# Refining a minibinder against an ImmA/IrrE metallo-endopeptidase

An arginine near the start of a helix is the landmark of this site on an ImmA/IrrE family metallo-endopeptidase from Mycobacteriales. In the starting model, acidic side chains from a 91-residue minibinder gathered around it, while the binder's first helix continued across a neighboring hydrophobic surface.

Target sequence: MTIQAASTTTERSVLASLRALIPNRTVTSQSEALRIAEHQATRLLELHSINDGPVPTELILELPKIEIELVDAPISGASFWNGNAWIIQINKHESHRRQRFTLAHEYKHIIDHNRADALYTGTRDTTPQQQAEQAADYFAGCLLVFRVVSPDRSRGGGLIGA

Starting binder: MDKYEIFRIIIIVTLLIQDLEDILEGNYKFNPEISGLSIIKNYPPEAQKYLKKVYKEFAKNIKNASDEQKKELLEFYTKLRDELIEELKKL

The two are predicted to dock like this:
């Protein structure tokens, strides 16, 4: 089943707003990359006026140029641009709650498109790809799991301290 | 244990909690060949082997478990998650 994203009219897109949080320089550490991911999750909630309570799946499904494909293949999730829209492939046999996590995880990769080299430079023990996957998990966790911890960053509500 | 490692464990435990909730609601039949794929790939290779075992043991434990036994597991994982969150806040 494919769900068409909403219009891409003159309003500033959510995707553009989240991408703007990535600095115009190489990120200095994985801790900084994770703080950016947390800010992006918080901003996504703010843009949809979500303060408390359950995060609706529609938050991502209704974004412009996002299409979901439920697939019958043993994959965890995937995302790619098909020339017209961002396709997020989700395993149709995962539980509904796991599908929501996978959706958020893959959306973070879409936010990072063309900026991964600046965000994830690798460490002695971790490749840039592993760092990107960690940040995608962290984004999904901040969005879907740690809402109580994330809503008030000014009072030290982040999961990773300064 | 660093902050990110604790965070990863919290995610795993949270996903297992959610699977148990869906199973108890009658909305999901757990499949270890599928349910672990989205999170396991994000771990170092050594850890992936152990996580696959965790998911297989989870499936084995719930296959013949009563609803009461599943609720006991849910309470156990919920307490574990809450304890890990408190540890994360200290870091």
């Amino acid at each position: 089943m494919t769900i068409q994203a909403a219009s891409t009219t003159t309003e500033r897109s959510v995707l553009a707003s989240l991408r703007a949080l990535i600095p115009n320089r190489t990120v200095t550490s994985q801790s900084e990359a994770l703080r950016i991911a947390e800010h992006q999750a918080t901003r996504l909630l703010e843009l949809h006026s979500i303060n408390d309570g359950p995060v609706p799946t529609e938050l991502i499904l209704e974004l412009p140029k996002i299409e979901i494909e439920l697939v019958d293949a043993p994959i965890s999730g995937a995302s790619f641009w098909n020339g017209n829209a961002w396709i997020i492939q989700i395993n149709k046999h995962e539980s509904h709650r796991r599908q929501r996590f996978t959706l958020a995880h893959e959306y973070k990769h879409i936010i990072d498109h063309n900026r991964a080299d600046a965000l994830y430079t690798g460490t002695r023990d971790t490749t840039p790809q592993q760092q990107a996957e960690q940040a995608a998990d962290y984004f999904a966790g901040c969005l879907l799991v740690f809402r109580v911890v994330s809503p008030d960053r000014s009072r030290g509500g982040g999961l990773i301290g300064a | 244990m660093d902050k990110y490692e604790i965070f990863r464990i919290i995610i795993i435990v949270t996903l297992l909690i959610q699977d148990l909730e869906d199973i108890l609601e009658g909305n999901y039949k757990f499949n270890p060949e599928i349910s672990g794929l989205s999170i396991i790939k994000n771990y170092p290779p050594e850890a992936q082997k152990y996580l696959k075992k965790v998911y297989k043991e989870f499936a084995k434990n719930i296959k013949n478990a009563s609803d009461e036994q599943k609720k006991e597991l849910l309470e156990f994982y919920t307490k574990l998650r809450d304890e890990l969150i408190e540890e994360l806040k200290k870091l």

All structures and binding effects here were computed, not measured, and may be mistaken. Each candidate made one swap in the binder and was compared with the best design so far.

## 1. Gln18→Glu

The Gln18→Glu candidate came out level with the starting design in the prediction. Gln18, in the binder's first helix, rested against the landmark arginine, the target's Arg97. Glutamate offered a complementary charge, but it made the same contact without forming a salt bridge. The swap was not kept.

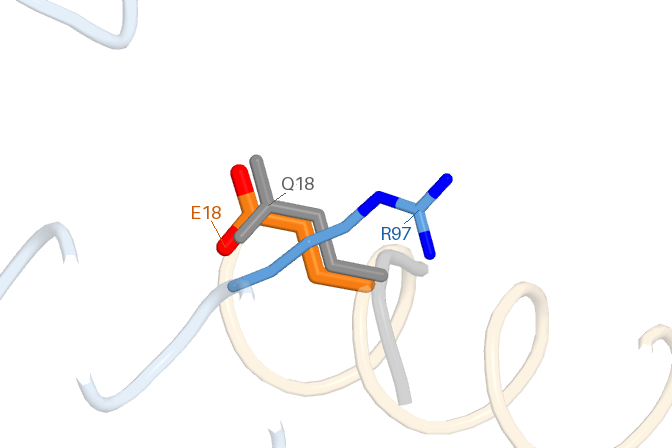
Gln18→Glu beside the target's Arg97, with the old side chain in gray, the new one in orange and target residues in blue. The close-ups each come from a single predicted structure, whose polar contacts are dashed; some don't hold up in repeat predictions, and the text doesn't count them.

## 2. Asp22→Glu

Asp22→Glu gave a better predicted binder. One helical turn beyond position 18, the aspartate had touched the target's Ser95 and formed a salt bridge with Arg97. Glutamate kept these contacts, reached the target's His96, and hydrogen-bonded to the backbone of His96 and Arg97.

Backbone NH groups at the start of a helix often lack partners, and the extra methylene probably brought the carboxylate within reach of them. Although the binder's Glu21 lost its salt bridge to Arg97, this became the best design so far.

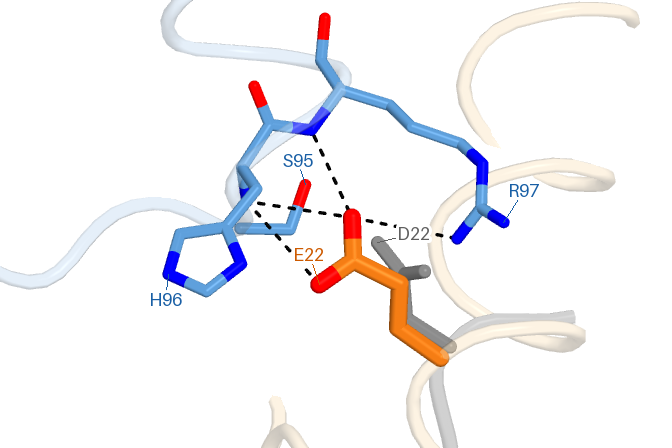
Asp22→Glu with the target's Ser95, His96 and Arg97.

## 3. Glu22→Leu

With Glu22→Leu, the candidate fell far behind in the prediction. Leucine can neither accept hydrogen bonds nor pair with a charge, and it only grazed the target's Arg97. The binder shifted, its Glu25 lost a salt bridge to that arginine, and its Tyr28 and Ile34 lost contacts with the adjoining target loop. The carboxylate had apparently anchored this end of the interface, so Glu22 stayed.

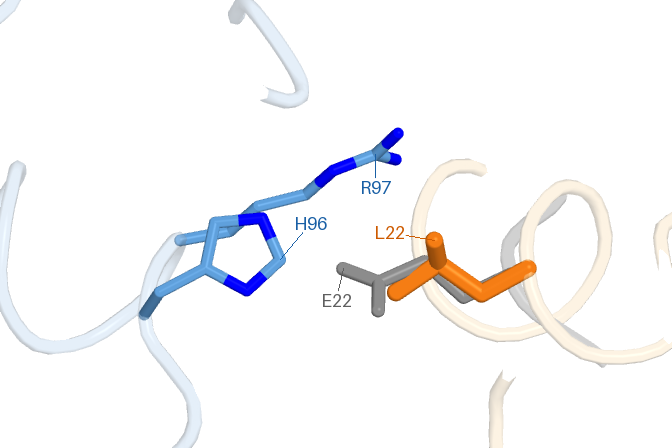
Glu22→Leu near the target's His96 and Arg97, with the old binder overlaid on the new pose.

## 4. Tyr4→His

Tyr4→His produced a poorer predicted binder. Near the start of the binder's first helix, tyrosine lay against the target's Leu34 and Tyr138. Histidine reached only Leu34, suggesting that its smaller, more polar ring covered this patch less well. The swap was dropped.

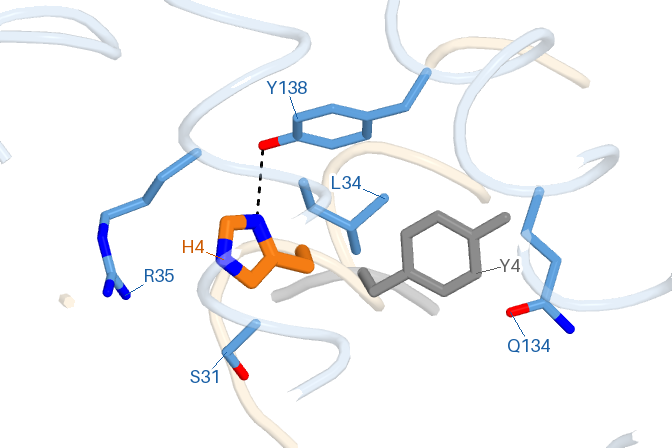
Tyr4→His among the target's Ser31, Leu34, Arg35, Gln134 and Tyr138.

## 5. Ser35→Glu

The prediction put Ser35→Glu far behind the best design so far. Ser35 sat in a binder loop, just brushing the target's Glu94. With glutamate there, the binder could not be placed with confidence, leaving no reliable contacts to compare. Repulsion from Glu94 or a disturbed loop are possible causes, but neither was established. Serine was retained.

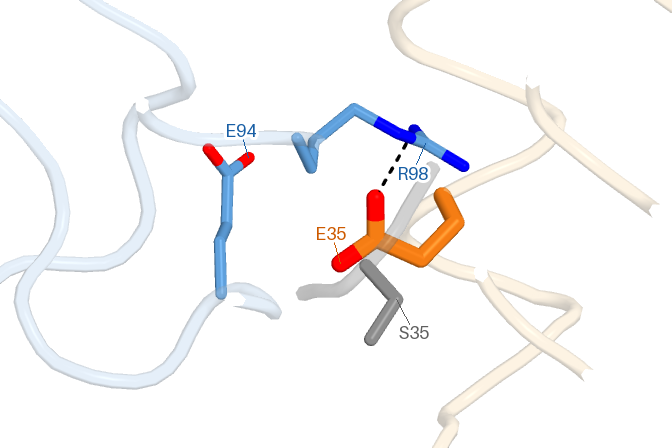
Ser35→Glu with the target's Glu94 and Arg98.

## 6. Leu16→Tyr

Leu16→Tyr came out behind in the prediction. This first-helix position had only glancing contact with the target's Arg98, and the larger ring did not extend it. The binder moved, losing the hydrogen bond from its Tyr55 to Arg98 while its Asn42 gained a backbone hydrogen bond with the target's Gln134. The ring may have been awkward to accommodate, though these contacts gave no clear cause. Leucine stayed.

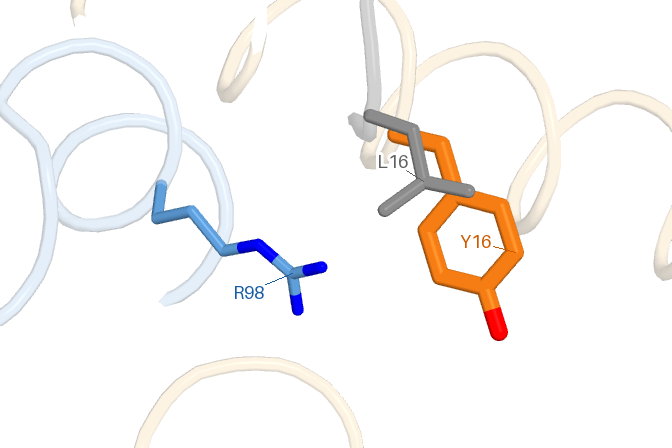
Leu16→Tyr near the target's Arg98.

## 7. Gly36→Ile

The Gly36→Ile candidate was a better predicted binder. Position 36, in the binder's second helix, scarcely met the target's Arg98 with either residue, so direct contact did not explain the gain.

The binder did settle differently. Its Lys3 and Glu21 formed salt bridges with the target's Glu38 and Arg97, respectively, and its Lys41 gained a backbone hydrogen bond with the target's Gln130. Other contacts disappeared, including the binder's Tyr55 hydrogen bond. Replacing flexible glycine may have steadied the helix or adjusted its seating. Ile36 was carried forward alongside Glu22.

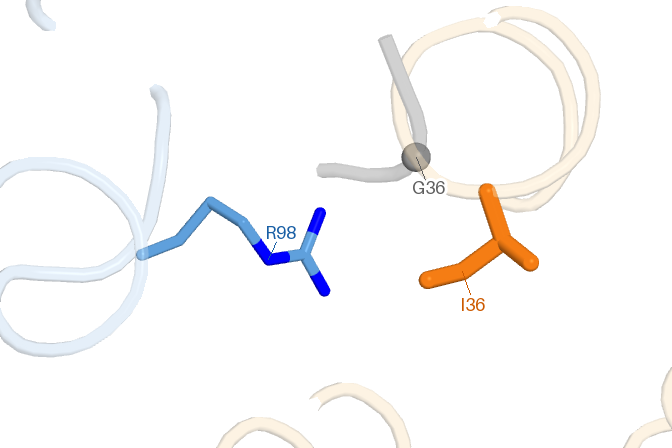
Gly36→Ile near the target's Arg98.

## 8. Arg8→Tyr

Arg8→Tyr came out far ahead in the prediction. The arginine, in the binder's first helix, had hardly engaged the target's Gln134. Tyrosine lay against both Gln134 and the target's Tyr138, and hydrogen-bonded to the Gln134 backbone. Nearby, the binder's Tyr4 gained a hydrogen bond to the target's Ser31, although the recent Lys3 and Lys41 interactions were lost.

An uncharged side chain able to nestle against this helix plausibly suited it better than a flexible, strongly hydrated arginine. The candidate became the best design so far.

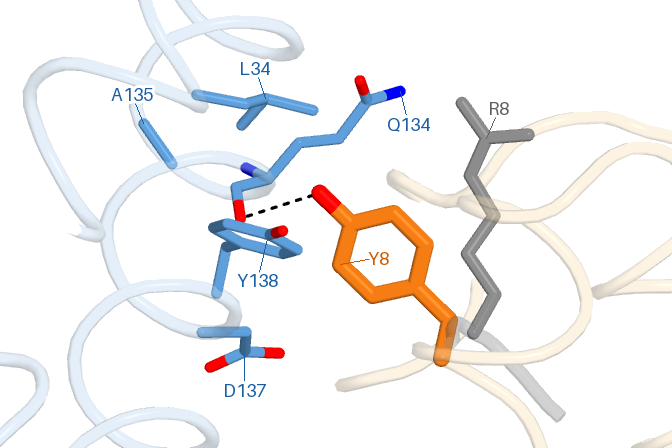
Arg8→Tyr with the target's Leu34, Gln134, Ala135, Asp137 and Tyr138.

## 9. Tyr43→His

Tyr43→His made a much poorer predicted binder. From a binder loop, tyrosine had leaned on the target's Asp137 and hydrogen-bonded to it. Histidine held no lasting contact with the target, and the binder's neighboring Asn42 lost its interactions with the target's Gln130 and Gln134. Histidine can donate hydrogen bonds too, but it was probably too short to span this gap. Tyr43 was retained.

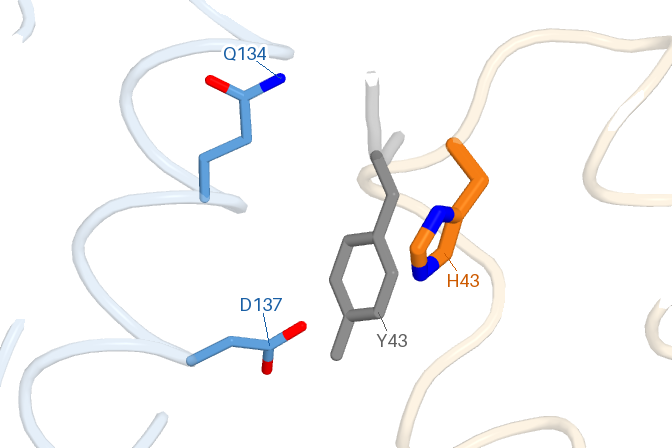
Tyr43→His beside the target's Gln134 and Asp137.

## 10. Pro44→Lys

Pro44→Lys left predicted binding about the same. The proline, next along that binder loop, only skimmed the target's Gln134, and lysine found no stable partner. With so little contact to lose, the position appeared more forgiving than its neighbor. The swap was not adopted.

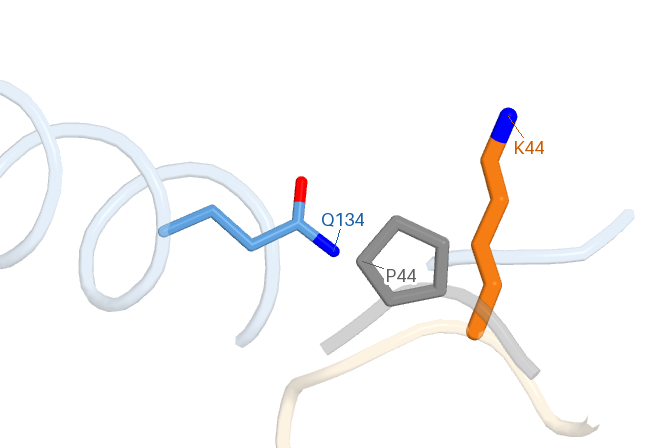
Pro44→Lys near the target's Gln134.

## 11. Lys89→Gln

The prediction barely distinguished Lys89→Gln from the best design so far. At the end of the binder's fourth helix, lysine brushed the target's Pro151, whereas glutamine brushed the target's Leu159. The positive charge seemed to matter little at this fringe, and lysine stayed.

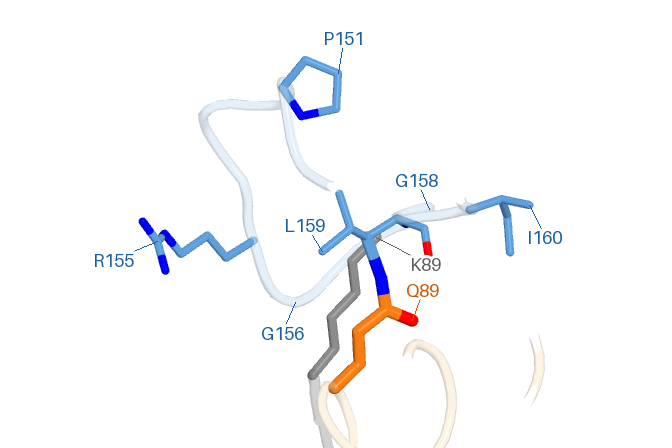
Lys89→Gln near the target's Pro151, Arg155, Leu159 and Ile160.

## 12. Ile23→Met

Ile23→Met was neither ahead nor behind in the prediction. Although it adjoined Glu22 in the binder's first helix, neither side chain made sustained contact with the target. Exchanging one hydrophobic residue for another there offered no evident benefit, and the design was left unchanged.

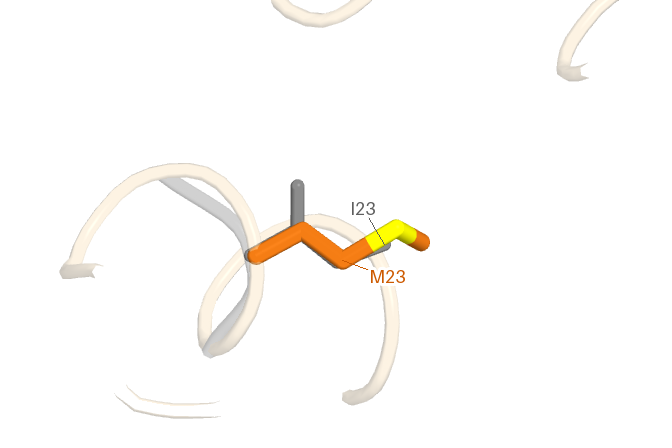
Ile23→Met, with no target residue close enough to be drawn.

## 13. Tyr8→Leu

Tyr8→Leu roughly tied with the best design so far in the prediction. Leucine still lay against the target's Gln134 but gave up the backbone hydrogen bond and the contact with the target's Tyr138. The binder's Tyr4 lost its bond to the target's Ser31, while the binder's Tyr43 and Pro44 closed in on Gln134.

This tie refined the lesson of candidate 8. Neither the aromatic ring nor its hydrogen bond appeared essential, so the earlier gain more likely came from replacing arginine with an uncharged residue that packed well. Tyrosine was kept.

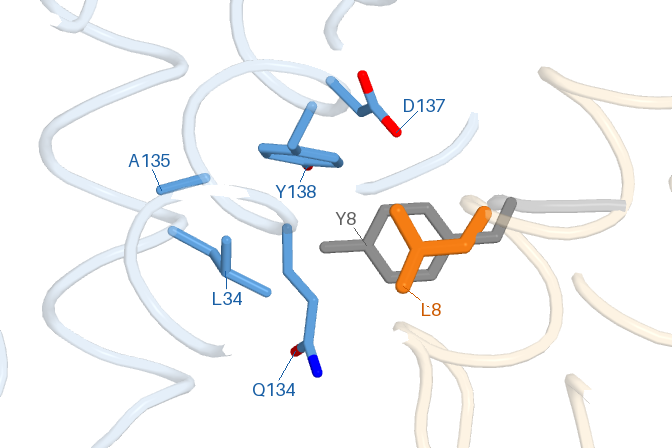
Tyr8→Leu with the target's Leu34, Gln134, Ala135, Asp137 and Tyr138.

## 14. Gln18→Glu

Tried again on the updated binder, Gln18→Glu made no appreciable difference to the prediction. Glutamate once more rested against the target's Arg97 without a salt bridge, showing that nearby opposite charges need not pair. Glutamine stayed.

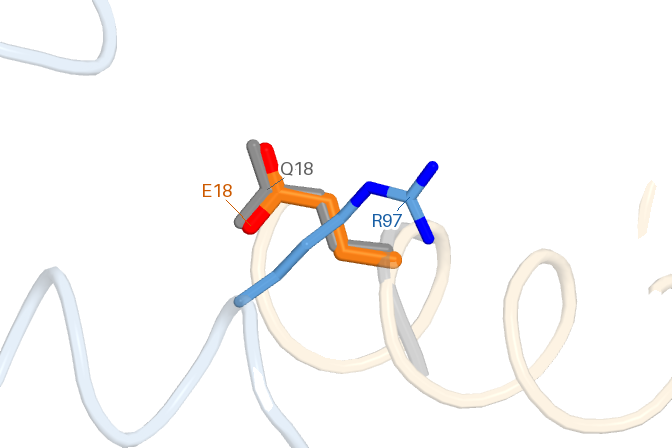
Gln18→Glu beside the target's Arg97.

## 15. Gln18→Asp

The Gln18→Asp candidate also finished about even in the prediction. The shorter acid preserved contact with the target's Arg97, while the binder's Glu22 lost its salt bridge to that residue. The lack of a penalty hinted that Glu22's backbone hydrogen bonds mattered more than its charge pairing. The swap was not kept.

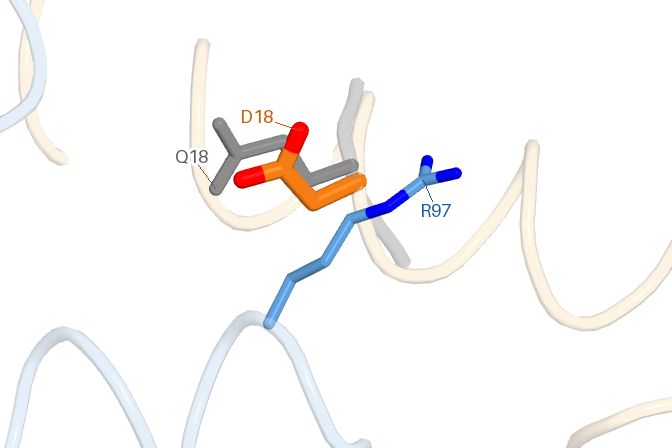
Gln18→Asp beside the target's Arg97.

## The resulting design

The best design overall was candidate 8, carrying Arg8→Tyr + Asp22→Glu + Gly36→Ile. It came out far ahead of the starting design in the prediction, with a confidently modelled interface.

Final binder: MDKYEIFYIIIIVTLLIQDLEEILEGNYKFNPEISILSIIKNYPPEAQKYLKKVYKEFAKNIKNASDEQKKELLEFYTKLRDELIEELKKL

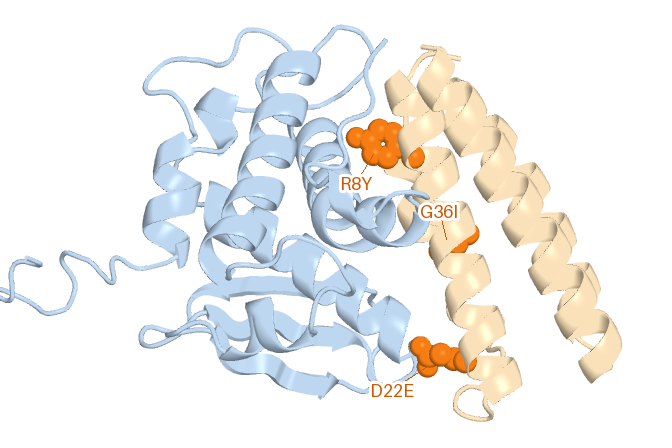
The final complex, with the target in pale blue, the binder in pale orange and the side chains that differ from the start as orange spheres.

## What this target wants

The predictions favored glutamate at binder position 22, long enough to reach the backbone of the target's His96 and Arg97. The binder's Asp19 and Glu25 added salt bridges to the target's Arg98 and Arg97, respectively. Along the target helix carrying Gln134, Asp137 and Tyr138, the models preferred tyrosine at binder positions 4 and 43 and an uncharged packing residue, tyrosine or leucine, at 8. Isoleucine was favored over glycine at 36, probably indirectly.

The binder's Phe7, Ile10, Ile11, Thr14 and Leu15 covered the hydrophobic surface around the target's Phe101, Val145 and Phe146, though none was varied. Binder positions 18, 23, 44 and 89 tolerated the swaps tried without gaining from them. The predictions argued against leucine at 22, histidine at 4 or 43, glutamate at 35, tyrosine at 16 and arginine at 8.